# Designing a minibinder against a heavy-metal-associated domain

A tryptophan, set in a loop beside an arginine, is the most distinctive residue of the site considered here. It belongs to our target, a heavy-metal-associated domain-containing protein from Promicromonospora.

Target sequence: MRTTELYVNTGTCEHCRRALFTELSAVPGVWRVRIDATSGLVTFRTLSPVDRTRVETAVTDAGFEVRAWR

Starting minibinder: MSEAEDRFEEIVFKYPSLQKVGNEYQEELGEDEELYEEFIRKGVEVLEAALAKGDEELAVRKLKEVGEELKKKLKEKKS

Structure prediction before any mutation:
Amino acid sequence: MRTTELYVNTGTCEHCRRALFTELSAVPGVWRVRIDATSGLVTFRTLSPVDRTRVETAVTDAGFEVRAWR
Amino acid sequence: MSEAEDRFEEIVFKYPSLQKVGNEYQEELGEDEELYEEFIRKGVEVLEAALAKGDEELAVRKLKEVGEELKKKLKEKKS
């Protein structure tokens, strides 16, 4: 069980956060996606190492951009 | 973390339909730790029972039923 953290240049609107949640939650093995729109902090849990390229694609598909990985 | 959470995640990650449903309900219920934990424990129970029968559609339906019940409790607590 692993917790992954990253920062995204997300907007503050509910639609923006919902779109990001939807795209990340569709990544295989991603669980408990949580997004803090104020800080841009995104956290989620996985049983195995997540493919960072897939996560970045999901973020881009939602209309945002990964700023940093923690 | 409880073994129930580990078991829940192990089950739902095998079935994309269950992962989707589980993620949707855990987001809404995650505001209340007690209701989140109840969702996980009841979820494991209904998922194991349905999947022991090999019935993924039943598993999806039962997990939704658990999630909807707990969403109602969450709304009642916020009133």

All structures and outcomes below are computational predictions, assessed at the interface rather than measured. Each variant is built from and compared with the reference, the best design so far.

## A4V, N23Q and E27K

The starting binder cannot be placed reliably on the target, so its Ala4, Asn23 and Glu27 have no assignable partners. Mutating them to valine, glutamine and lysine makes little difference in silico. The placement remains uncertain.

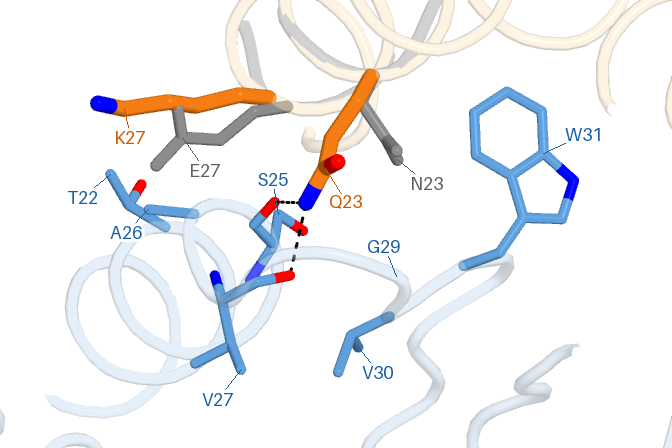
N23Q and E27K near target Ser25 and Trp31, with the old binder overlaid on the new pose (old side chains gray, new orange, target residues blue). Each close-up shows one of several predicted models, with close polar atoms joined by dashes; the discussion ignores those that don't recur across predictions.

## E9I

Binder Glu9, on helix 1 and likewise without defined contacts, becomes isoleucine. This variant outperforms the starting design in silico and becomes the reference. Ile9 rests against target Met1, Trp31 and Leu47, a nonpolar patch that probably suits a branched hydrocarbon better than a carboxylate.

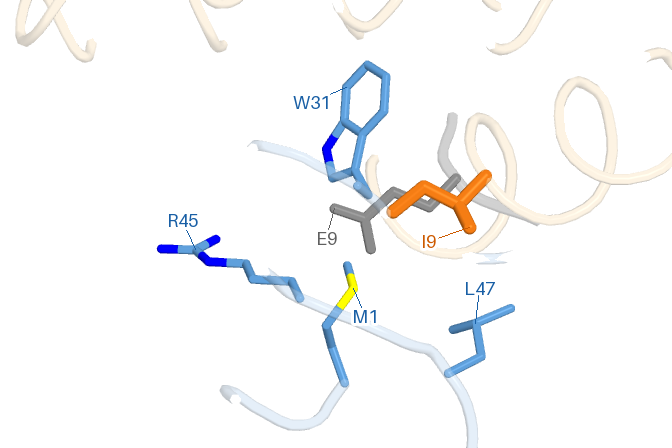
E9I beside target Met1, Trp31, Arg45 and Leu47.

## E5Q, I9E and N23Q

Binder Ile9 reverts to glutamate, while Glu5 and Asn23 become glutamine. In the reference, Glu5 pairs with target Arg45, and Asn23 hydrogen-bonds to the target backbone at Val30 and Arg32. The mutations are predicted to destabilize the complex greatly, and no reliable pose remains. Losing the isoleucine is a plausible cause, though the other changes may contribute.

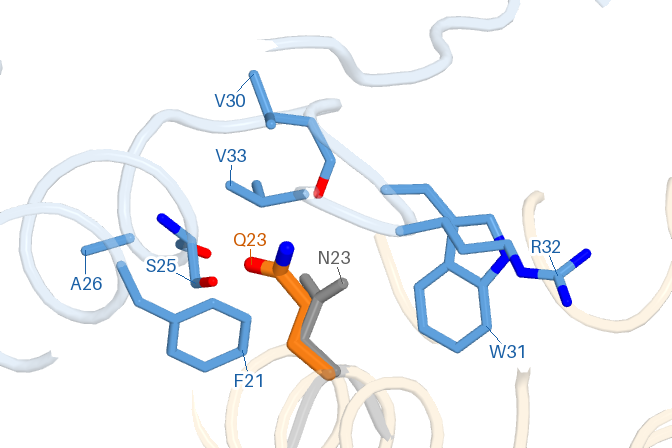
N23Q near target Val30, Trp31 and Arg32, with the variant overlaid on the earlier pose.

## V12T

Binder Val12, on helix 1, has no lasting target contact and becomes the similarly shaped threonine. Predicted stability is about the same. Thr12 also stays clear of the target, and small contact gains and losses elsewhere appear to cancel. Valine is retained.

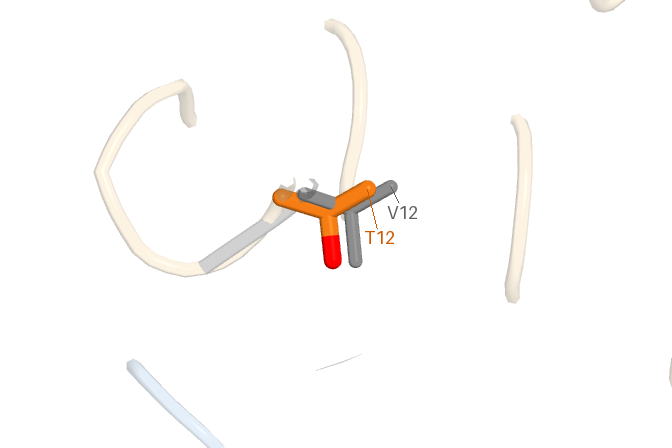
V12T, with no target residue near enough to show.

## E31D, E33D and Y36D

Aspartate replaces binder Glu31 and Glu33, which form salt bridges with target Arg34 and Arg32 respectively, and binder Tyr36, which hydrogen-bonds to target Trp31. The variant underperforms in silico. Asp36 pairs with target Arg32, but the original bridges and the hydrogen bond vanish. The shortened acids may fall short of their partners.

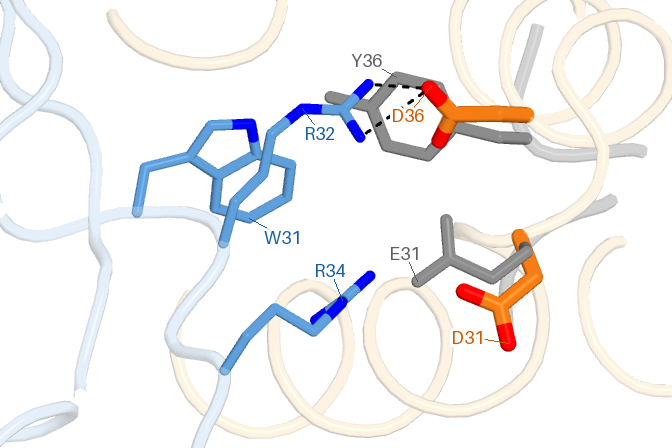
Y36D and E31D with target Trp31, Arg32 and Arg34.

## K75A

Binder Lys75, on helix 4, does not engage the target. Trimming it to alanine is predicted to be roughly neutral, presumably because neither residue joins the interface. The reference stands.

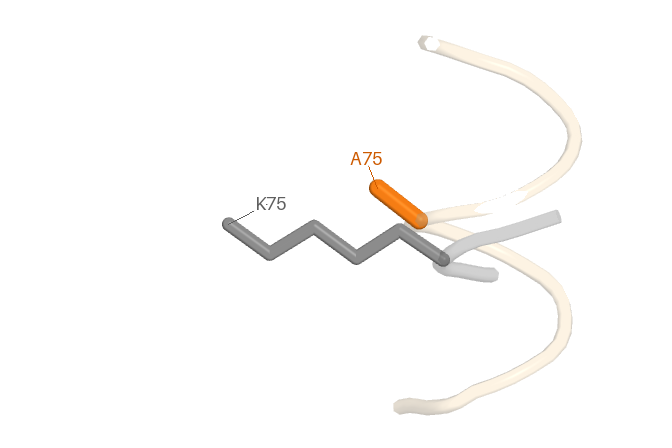
K75A, with no target residue in range.

## E37D

Binder Glu37, on helix 3, lacks a regular target partner and is shortened to aspartate. In silico, the variant about matches the reference. Asp37 finds no partner either, and this variant is set aside.

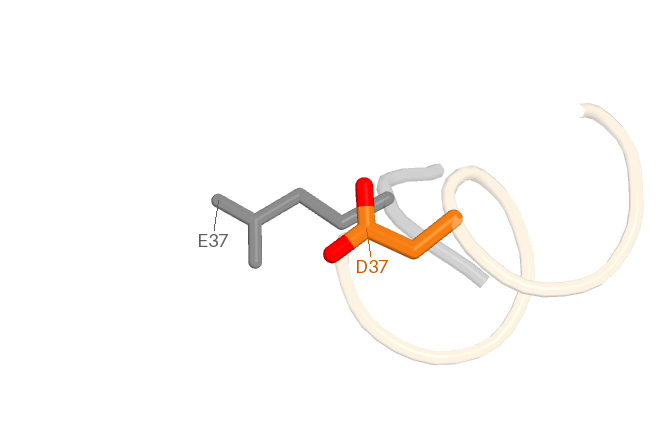
E37D, with no target residue close enough to draw.

## M1S and E37D

E37D now accompanies a serine in place of the binder's own Met1, which also makes no persistent target contact. The pair is predicted to stabilize the complex substantially, and both are carried forward. Ser1 lies against target Met1, while Asp37 remains unengaged. Since E37D alone does little, M1S is the likely source, although this small contact hardly explains so large a gain.

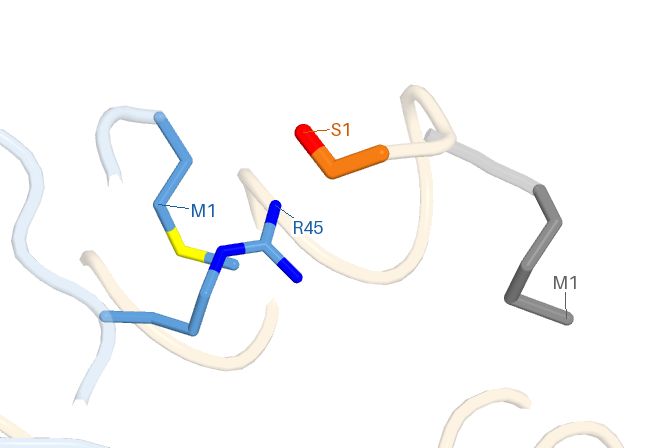
M1S near target Met1 and Arg45, with the old binder overlaid on the new pose.

## Q19K, E27D and E31K

Binder Gln19 hydrogen-bonds to the target backbone between Ser25 and Val30, Glu27 leans on target Phe21, and Glu31 pairs with target Arg34. With lysine, aspartate and lysine in their places, the design underperforms in silico. Lys19 keeps most of the backbone bonds, and Asp27 gains salt bridges to target Arg17 and Arg18. However, Lys31 only grazes target Arg34, and binder Asn23 loses its backbone bonds. Placing a positive charge near arginine may be part of the cost.

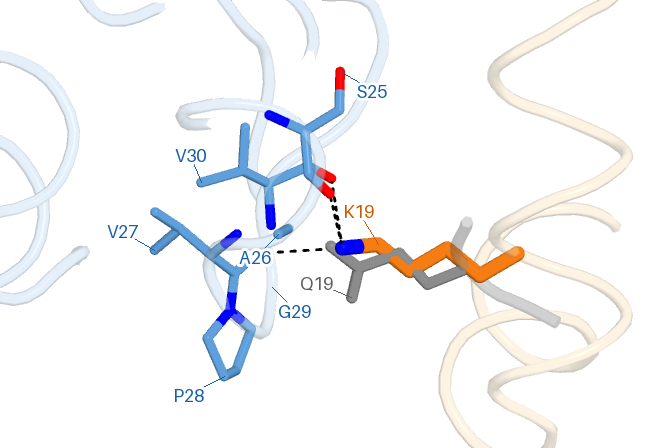
Q19K along the target stretch from Ser25 to Val30.

## N23Q and Y36F

Binder Asn23, bonded to the target backbone at Val30 and Arg32, lengthens to glutamine, while Tyr36, bonded to target Trp31, becomes phenylalanine. A large destabilization is predicted. The binder has no dependable placement, so contacts cannot tell us why.

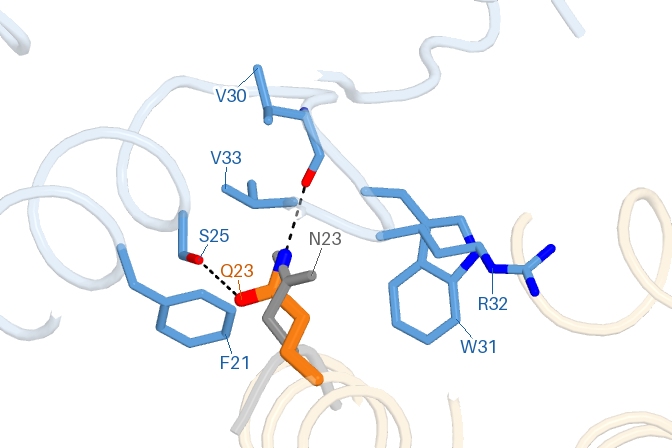
N23Q among target Phe21, Ser25, Val30, Trp31 and Arg32.

## Y36F

Here the only change removes the hydroxyl of binder Tyr36, a residue that sits against target Trp31 and Arg32. The variant underperforms by a wide margin in silico. Phe36 keeps the packing but loses the hydrogen bond to the tryptophan, and binder Glu5 replaces Glu33 as the partner of target Arg32. In this pose, the hydroxyl seems important.

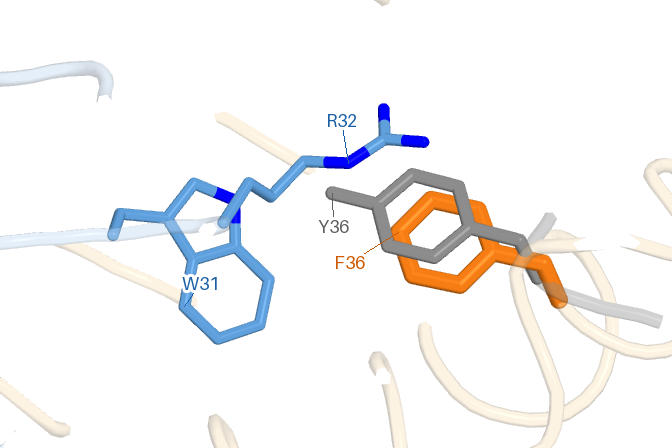
Y36F beside target Trp31 and Arg32.

## N23Q, E27K and Y36F

The mutations at binder Asn23 and Tyr36 return, joined by lysine in place of Glu27, which touches target Phe21. This combination far outperforms the reference in silico, and all three mutations are kept.

The binder shifts on the target. Gln23 now hydrogen-bonds to the backbone of target Ser25, Val27, Gly29 and Val30, and lies against target Pro28 and Trp31. Phe36 meets target Trp31 and Arg32, and binder Glu5 gains a salt bridge to that arginine.

Only E27K separates this variant from the N23Q and Y36F pair, so it is decisive in this background. Yet Lys27 merely brushes the target helix. It may act indirectly, favoring a pose in which the longer amide fits and the tyrosine hydroxyl is dispensable.

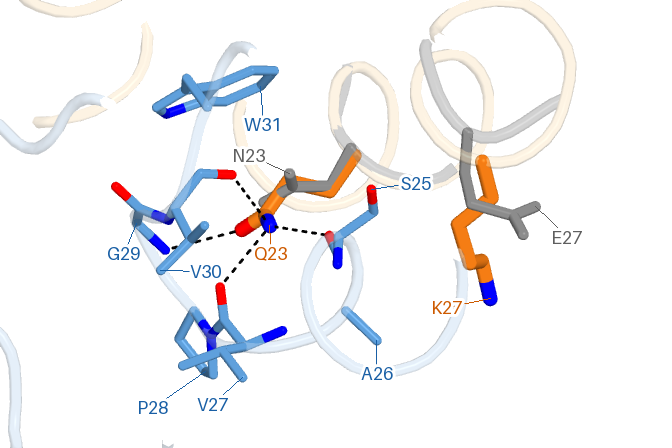
N23Q and E27K near target Ser25 through Trp31, with the old binder overlaid on the new pose.

## F13D, Q19N and Q26S

Binder Phe13 contacts target Leu47, Gln19 skims the target loop, and Gln26 bonds to the backbone of target Ser25, Val30 and Arg32. Substituting aspartate, asparagine and serine is predicted to destabilize the complex severely. The pose moves, with Asp13 and Asn19 finding backbone bonds and Ser26 touching only target Trp31. The new bonds apparently cannot compensate for the lost aromatic packing and the reach of Gln26.

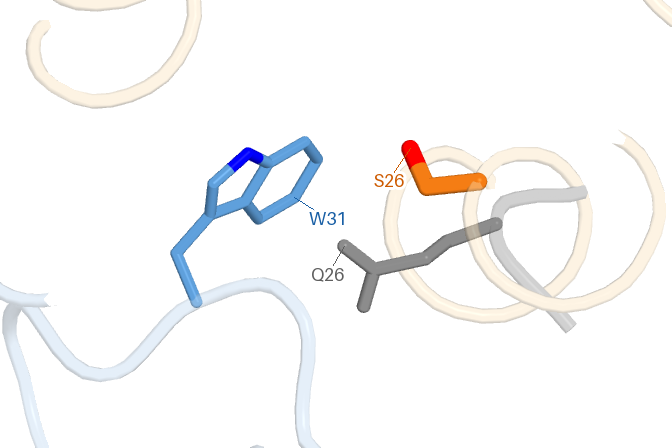
Q26S beside target Trp31, with the old binder overlaid on the new pose.

## F36E

Binder Phe36, resting on target Trp31 and Arg32, becomes glutamate. In silico the variant underperforms heavily, and its position on the target becomes uncertain. Despite the nearby arginine, this spot seems to need an aromatic face more than a negative charge.

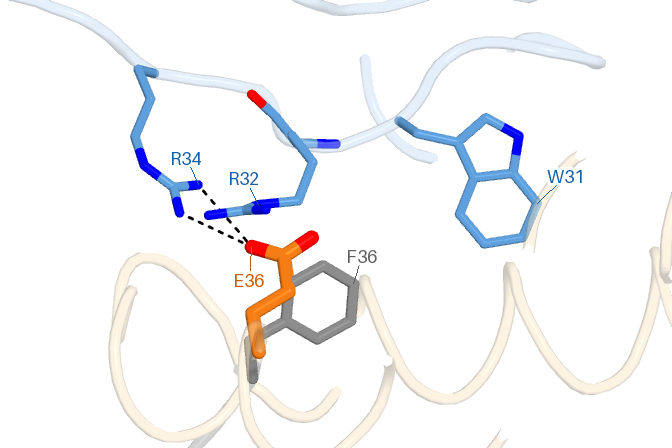
F36E with target Trp31, Arg32 and Arg34.

## E5Q

Binder Glu5 bridges target Arg32 and Arg45, and glutamine keeps its shape without its charge. The prediction is a much less stable complex. Gln5 hydrogen-bonds to target Arg32, but the salt bridges disappear, as do contacts made by binder Glu33 and Phe36. The charge probably helps seat the wider interface.

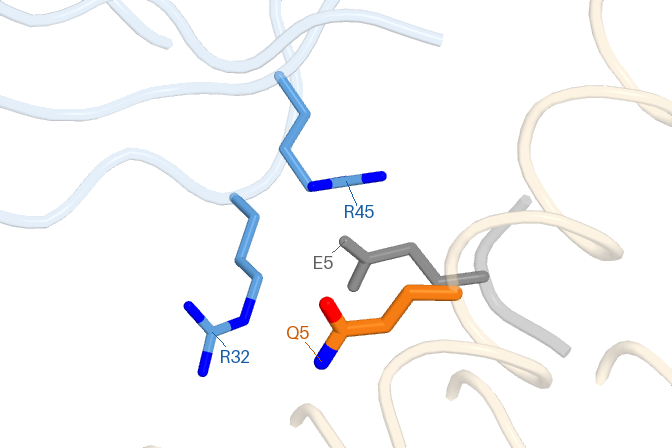
E5Q with target Arg32 and Arg45.

## V12W, E33D and D37Q

In the current reference, binder Val12 touches target Trp31, while Glu33 and Asp37 pair with target Arg34 and Arg32. Changing them to tryptophan, aspartate and glutamine is predicted to be strongly destabilizing, and leaves no trustworthy pose. Crowding, shorter reach and lost charge are all possible causes that this variant cannot separate.

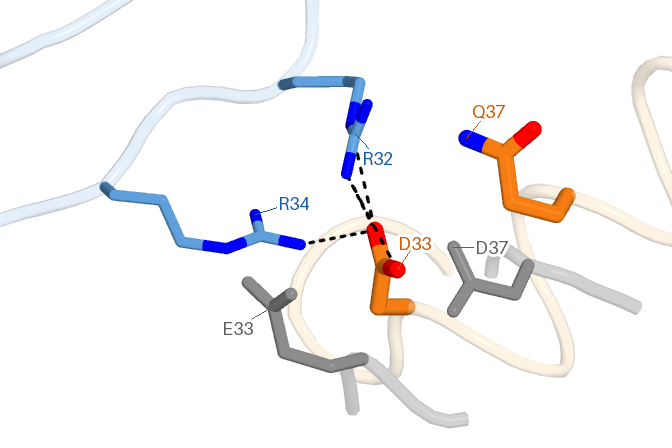
E33D and D37Q with target Arg32 and Arg34.

## A4E

Binder Ala4, on helix 1 with no sustained target contact, becomes glutamate. The variant performs much like the reference in silico and is not adopted. Glu4 also finds no partner, suggesting that added negative charge needs a target residue within reach to help.

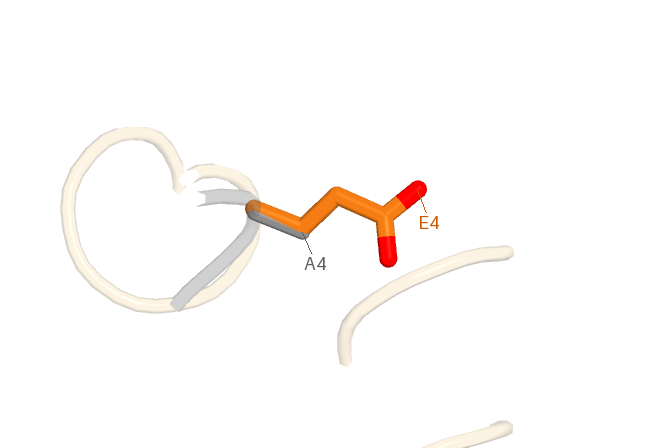
A4E, with no target residue nearby to display.

## What the target asks of a binder

The best design carries M1S, E9I, N23Q, E27K, Y36F and E37D. It far outperforms the start in silico and has a confidently predicted interface.

Final sequence: SSEAEDRFIEIVFKYPSLQKVGQEYQKELGEDEELFDEFIRKGVEVLEAALAKGDEELAVRKLKEVGEELKKKLKEKKS

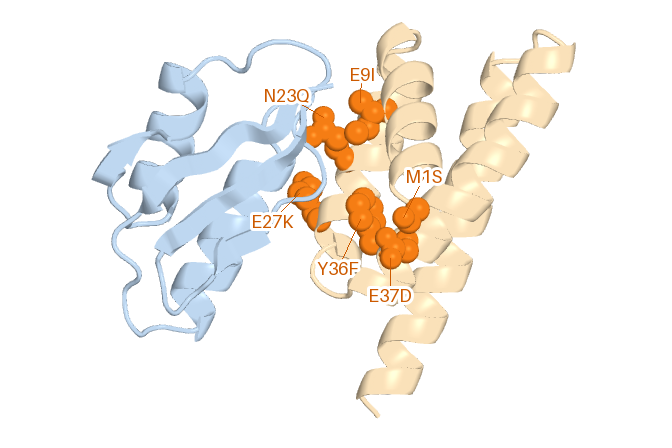
The final complex, with the target pale blue, the binder pale orange and side chains that differ from the start as orange spheres.

The predictions favor a nonpolar cradle for target Trp31, formed by binder Phe8, Ile9, Val12 and Phe36, with Phe13 covering target Leu47. Alongside it, they favor long amides at binder positions 23 and 26, which hydrogen-bond to the target backbone in and around the tryptophan's loop.

They also favor acids placed within reach of the target's arginines. Binder Glu5 pairs with target Arg32 and Arg45, and in the same binder-to-target order, Asp6 pairs with Arg45, Glu31 with Arg18, Glu33 with Arg34, and Asp37 with Arg32. Binder Ser1 and Lys27 appear to help in ways their contacts do not explain.

The clearest things to avoid, by these predictions, are an acid at binder position 9 or 36 and loss of the charge at position 5. Shortening the contacting amides and acids also looks unfavorable, though that evidence comes from combined mutations. Finer choices depend on the modelled pose: position 36 prefers tyrosine alongside Asn23 and Glu27, but accepts phenylalanine together with Gln23 and Lys27.